The target is a potassium transporter from Nocardia, or possibly one domain of it, with this sequence: MDLTLKTETFGQDDQSWLASAEGTDRARTITLDLSTFAGADYTDGYLKSGWTLRKLGSGKYGKRSDGDTEAIAGHLLTAVRVPTGATKVAGALLWHGAVYAAKVPNPPNAAGQATAKAVSYF

Our starting minibinder is: GIQYRFQQAWDILADILLDLDDNDDDDDDQEERLQQLLDSLNQLLARYLRIRFGGDGDGDGDDDIRRLTEEFQQLQQQAQAFARDYYSHS

All the structures and binding effects here are computed predictions, not measurements.

We begin with two replacements in the binder, D22L and Y48F, and predicted binding is about unchanged. In helix 1, D22 only grazes the target's K88, and leucine finds no lasting partner. Position 48, in helix 2, has no steady contact with either ring. The binder's L18 also loses its contact with target V89. The starting design remains the parent sequence, the best so far, from which each variant is made.

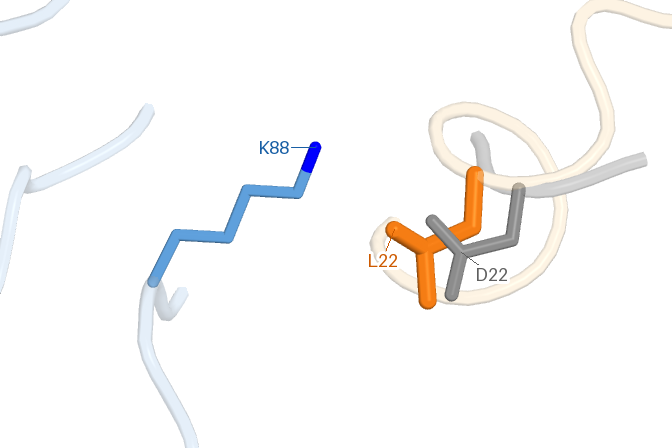
D22L beside target K88, with the old side chain in gray, the new one in orange and the target in blue. Each close-up shows one of several predicted models, with close polar atoms joined by dashes; only those that persist from model to model count as bonds in the text.

Next come Q7Y, A46K and F53Y, which weaken predicted binding. In the parent sequence, Q7 rests on target Y46 and hydrogen-bonds to the backbone of A79. Binder A46 fits against target T24 and D25, while F53 covers target L18, S20 and A21. Each replacement adds bulk, so crowding is plausible, but the variant cannot be placed reliably and we cannot single out a cause. We keep none of them.

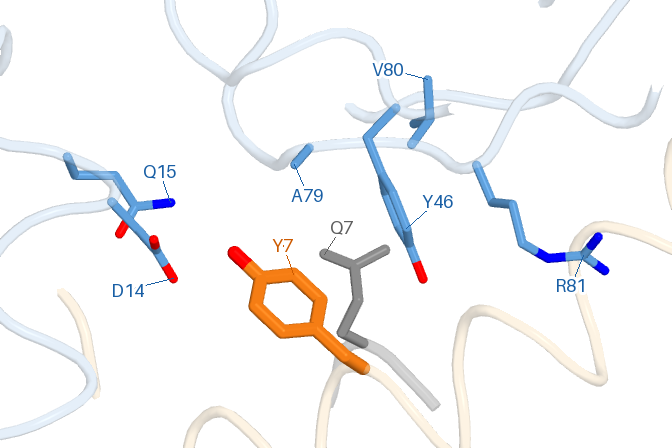
Q7Y, laid onto the earlier design's pose, near target Y46, A79 and R81.

With L17T alone, predicted binding is weaker. This helix 1 leucine lies against target A90, and with threonine the complex has no dependable arrangement. A shorter, more polar side chain probably covers that small nonpolar patch less well. Leucine stays.

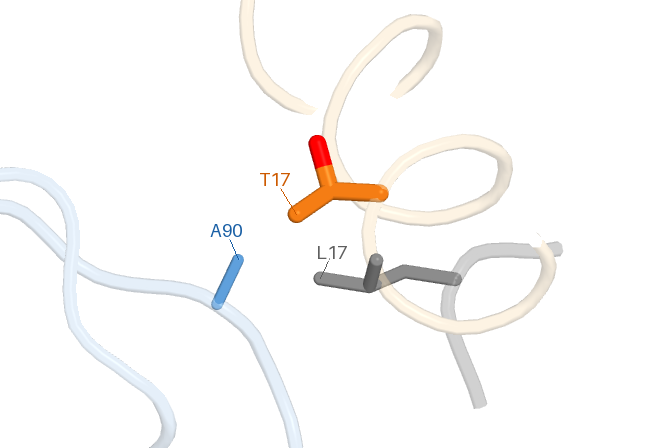
L17T next to target A90.

Now take D39R and G54E, both in helix 2. Predicted binding gets stronger. D39 has a faint contact with target T29 that arginine does not keep, while the new glutamate just reaches target A21. Meanwhile, the binder's W10 gains a contact with T29. That extra packing may help, though we cannot assign it to either replacement. This variant becomes the parent sequence.

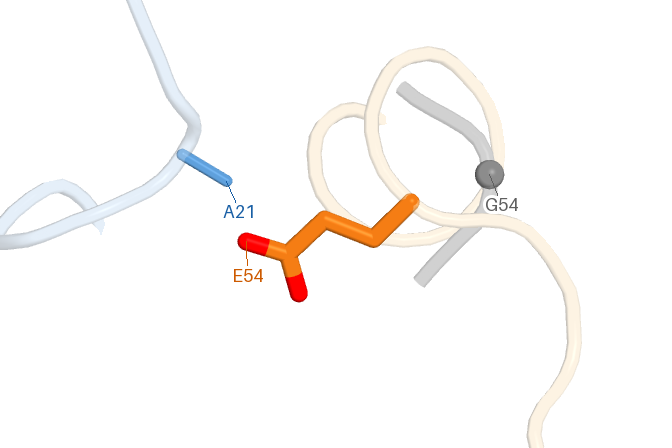
G54E next to target A21.

What about D21A? It leaves predicted binding much the same. Alanine removes a salt bridge from helix 1 to target K88 and makes no lasting contact of its own. The bridge seems to contribute little, as is common when water competes for both charges. The parent sequence keeps D21.

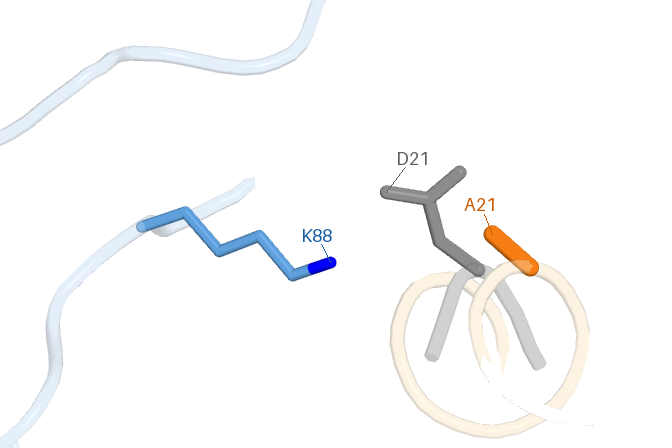
D21A beside target K88.

The replacement D15N also makes no real difference to predicted binding. Here helix 1 gives up a salt bridge with target R81, and the neutral asparagine has no regular partner. This charge pair, too, appears dispensable on its own. With nothing gained, D15 remains.

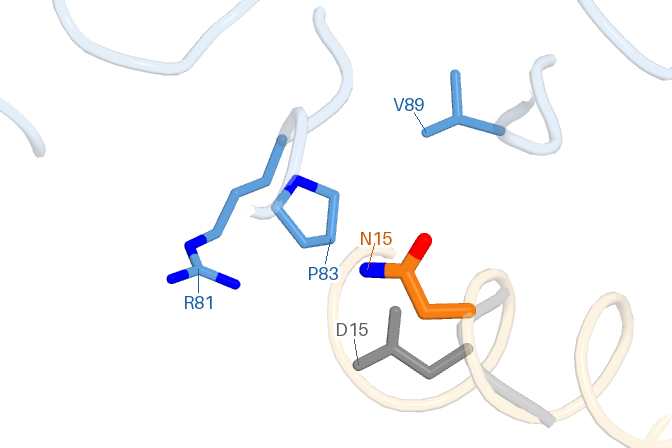
D15N with target R81, P83 and V89.

Combining L18D, R50F and E54V gives weaker predicted binding. The binder's L18 leans on target K88 and V89, whereas aspartate keeps only K88. In helix 2, F50 meets target A21 more fully than arginine does, and V54 loses a marginal contact there. Elsewhere, binder W10 leaves target T29, and binder R52 loses a hydrogen bond to the backbone of target D14. Putting a charge in a nonpolar contact is one possible cause among several. We discard the variant.

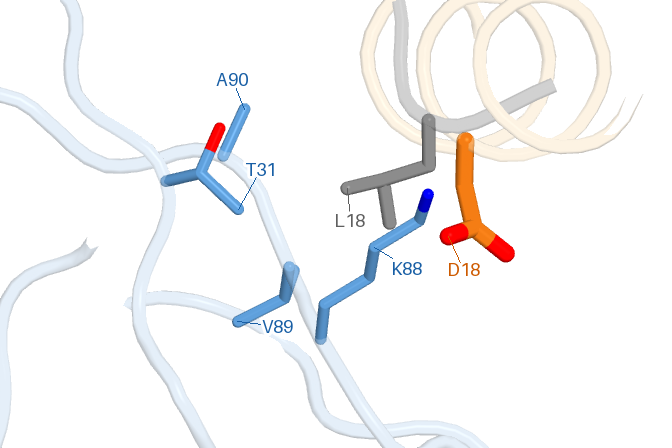
L18D among target T31, K88, V89 and A90.

For the variant with F6T, W10S and E54G, predicted binding is far weaker. In the parent sequence, F6 sits on target T78, while W10 lies over target T29, G91 and A92 and hydrogen-bonds to the backbone of A90. The variant has no trustworthy placement. E54G merely restores the starting residue, so the loss of two large rings is the likelier explanation: threonine and serine cannot cover the same surface. All three are dropped.

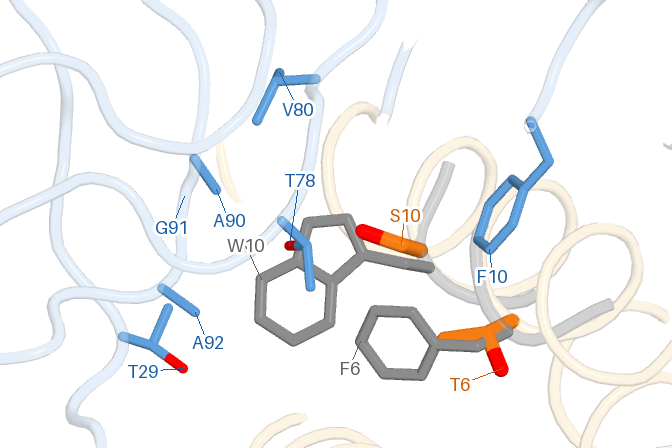
W10S and F6T with target T29, T78, A90, G91 and A92.

Turning to Q35Y in helix 2, we find predicted binding about level. Glutamine has no steady contact, and tyrosine reaches target T29, but the binder's W10 loses its own contact with that threonine. One ring may simply be substituting for another. The parent sequence stands.

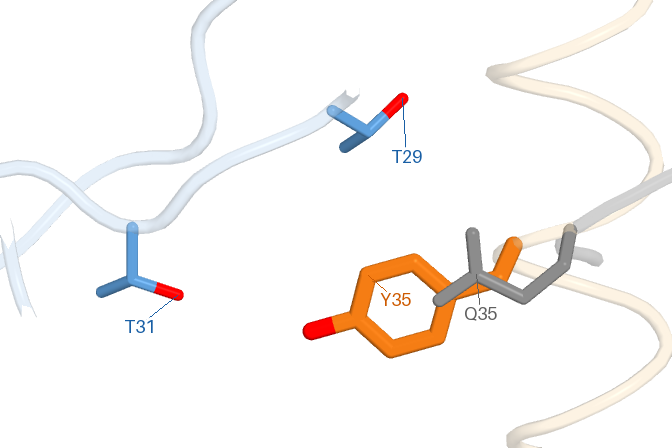
Q35Y near target T29 and T31.

L49V and R52L together weaken predicted binding. The binder's L49 nestles against target L18 and T24, and R52 lies along target D14, hydrogen-bonding to its backbone. The variant's position on the target is uncertain. Valine has a shorter reach than leucine and suits a helix less well, which could matter, but so could losing the arginine. Neither replacement is kept.

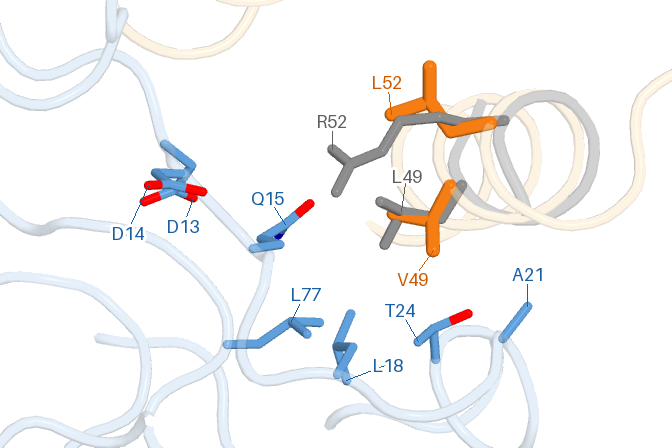
L49V and R52L with target D14, L18 and T24.

Back in helix 1, L18I strengthens predicted binding. Isoleucine touches the same target residues as leucine, K88 and V89, so the contacts do not explain the gain. Its branch lies closer to the backbone and may fit this target strand more snugly. We carry I18 into the parent sequence.

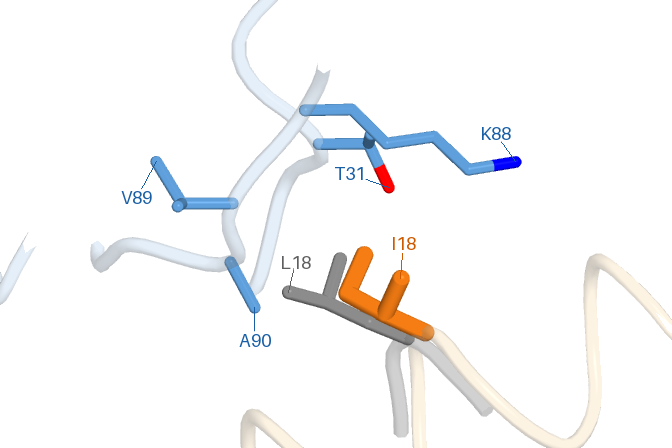
L18I among target T31, K88, V89 and A90.

The next variant carries D15E, I18L and Y48I, and its predicted binding is weaker. Glutamate preserves the salt bridge to target R81, and position 48 still has no steady partner. Leucine at 18 touches target A90 as well as K88 and V89, so touching more residues is no guarantee of a gain. Undoing L18I is a reasonable suspect, although the other replacements may contribute. We stay with the parent sequence.

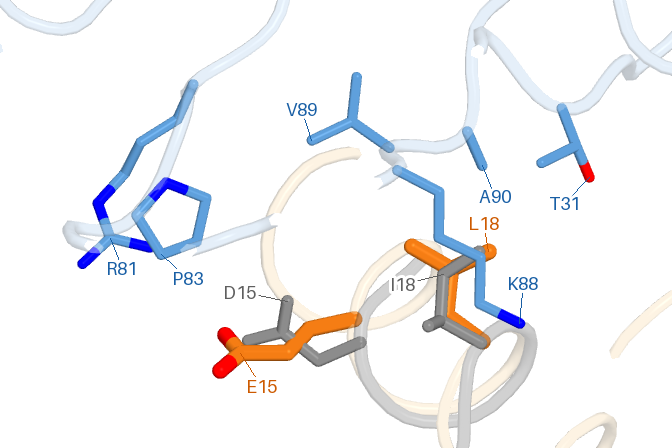
I18L and D15E with target R81, K88, V89 and A90.

With E54S, predicted binding hardly moves. Glutamate only brushes target A21, and serine makes no lasting contact. At this stage the long acidic side chain seems to matter little, but serine offers no advantage, so E54 is retained.

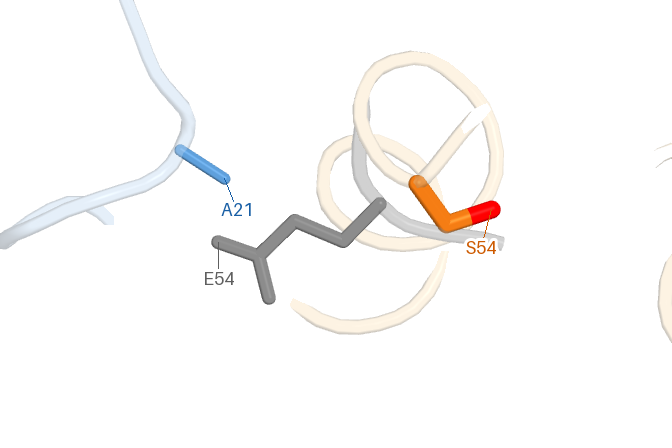
E54S next to target A21.

Now consider Q3R, L49V and R50P, which make predicted binding much weaker. In the parent sequence, Q3 and R50 lightly touch target Q15 and A21 respectively, and L49 sits against target L18 and T24. No convincing complex emerges for the variant. Proline lacks the backbone hydrogen-bond donor a helix needs, so it may distort helix 2. L49V again accompanies a loss, though it is not tested alone. We set the variant aside.

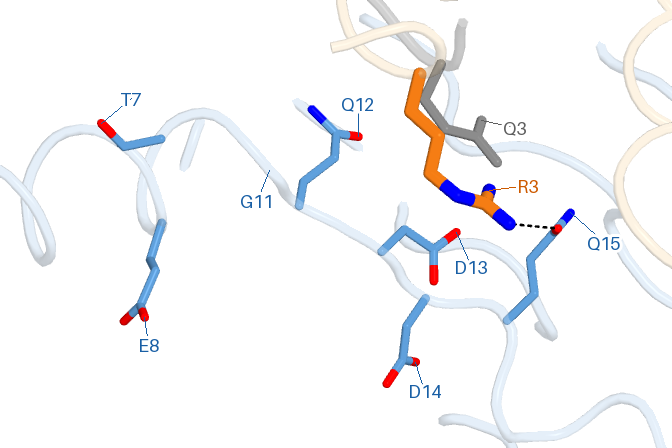
Q3R near target G11, Q12, D13, D14 and Q15.

Pairing F6H with R52A yields stronger predicted binding. Histidine rests on target T78 just as phenylalanine does, and its polar ring may suit a threonine neighbor. By now R52 only skims target Q15, and alanine gives up that contact. These small changes neither explain the gain nor tell us which replacement supplies it. Both join the parent sequence.

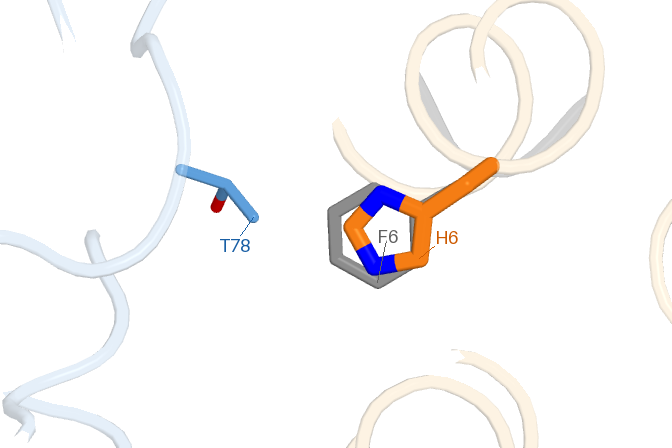
F6H beside target T78.

With G1S, D11N and F53I, predicted binding becomes stronger. At the binder's tip, serine loses a glancing contact with target E8. N11 stays against target R81, but without the aspartate's salt bridge or its hydrogen bond to target Y46. I53 keeps target L18 and S20 while releasing A19 and A21. Around it, binder R50 settles onto target A21 and E54 hydrogen-bonds to that residue's backbone, while binder Q3 gains a bond to the backbone of target D13. Perhaps the smaller side chain at 53 lets its neighbors approach, though no variant isolates it. All three go forward.

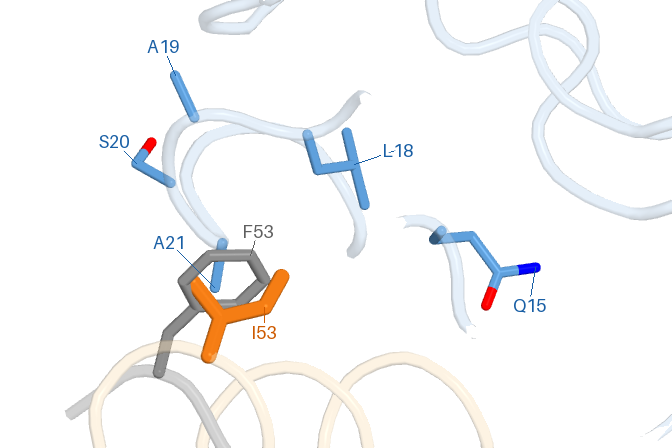
F53I with target L18, A19, S20 and A21.

The single replacement L45F leaves predicted binding essentially where it is. Leucine in helix 2 lies on target L77 and T78, while phenylalanine keeps T78 and exchanges L77 for Q15. It looks like an even trade at a site that accepts either nonpolar shape. We keep L45.

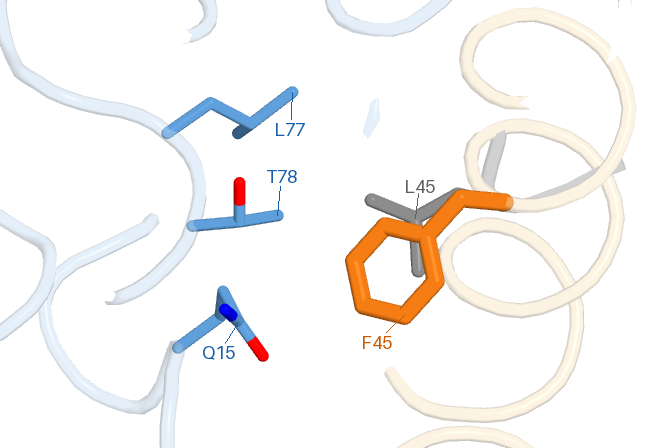
L45F among target Q15, L77 and T78.

How about Q3P with Q43D? Predicted binding is roughly unchanged. Q3 hydrogen-bonds to target Q15 and the backbone of D13, whereas proline scarcely reaches target Q12. Binder Q43 bonds to the backbone of target D25, which aspartate only grazes. These hydrogen bonds apparently add little, and proline is often tolerated at the start of a helix. The parent sequence stays as it is.

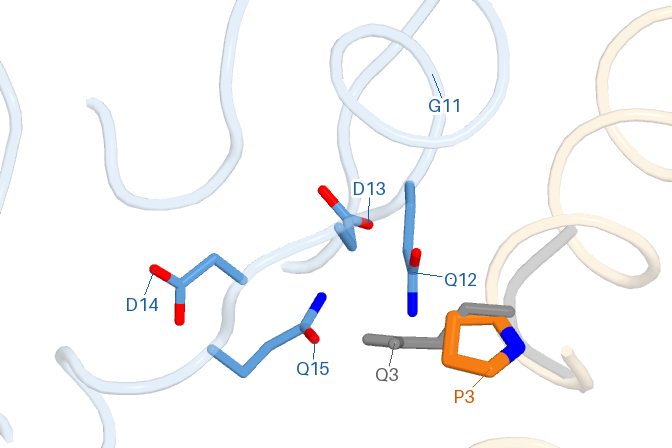
Q3P near target Q12, D13 and Q15.

In helix 2, N42L makes predicted binding stronger. Asparagine hovers at the edge of target T24, A27, T29 and A92, while leucine seats itself on A27. A nonpolar side chain probably suits the alanine's methyl group better than an amide with no hydrogen-bond partner on the target. We adopt the replacement.

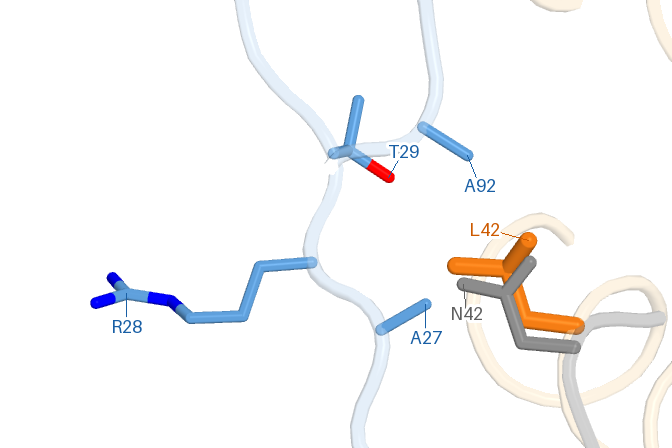
N42L with target A27, R28, T29 and A92.

That variant is the best design overall, with far stronger predicted binding than the start and a confidently modelled interface. It carries G1S, F6H, D11N, L18I, D39R, N42L, R52A, F53I and G54E, and reads: SIQYRHQQAWNILADILIDLDDNDDDDDDQEERLQQLLRSLLQLLARYLRIAIEGDGDGDGDDDIRRLTEEFQQLQQQAQAFARDYYSHS

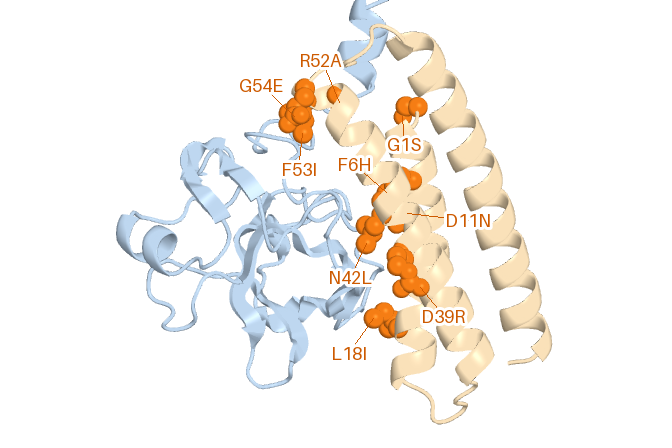
The whole final complex, with the target in pale blue, the binder in pale orange and side chains that differ from the start as orange spheres.

So what does this target want? The predictions favor two helices presenting well-fitted, largely nonpolar side chains to its strands and loops. On helix 1, they favor tryptophan at 10, covering target T29, A90 and G91 and bonding to the backbone, and a ring such as histidine at 6 against target T78. Glutamine at 7 and asparagine at 11 meet target Y46, with the hydrogen bond from 11 restored in the final model. Single replacements support isoleucine over leucine at 18, against target K88 and V89, and leucine over threonine at 17, although 17 is not among the final contacts.

On helix 2, the predictions favor leucine at 42 against target A27, and accept leucine or phenylalanine at 45 against target T78. With evidence only from combined replacements, they also favor a small alanine at 46 by target T24 and D25, and leucine at 49 and isoleucine at 53 around target L18.

The salt bridges from binder positions 15 and 21 can each go at little predicted cost, as can the hydrogen bonds from 3 and 43. What the predictions disfavor, again within combined variants, is shrinking the rings at 6 and 10, adding bulk at 7, 46 and 53, putting an acid at 18, shortening 49, or placing proline inside helix 2.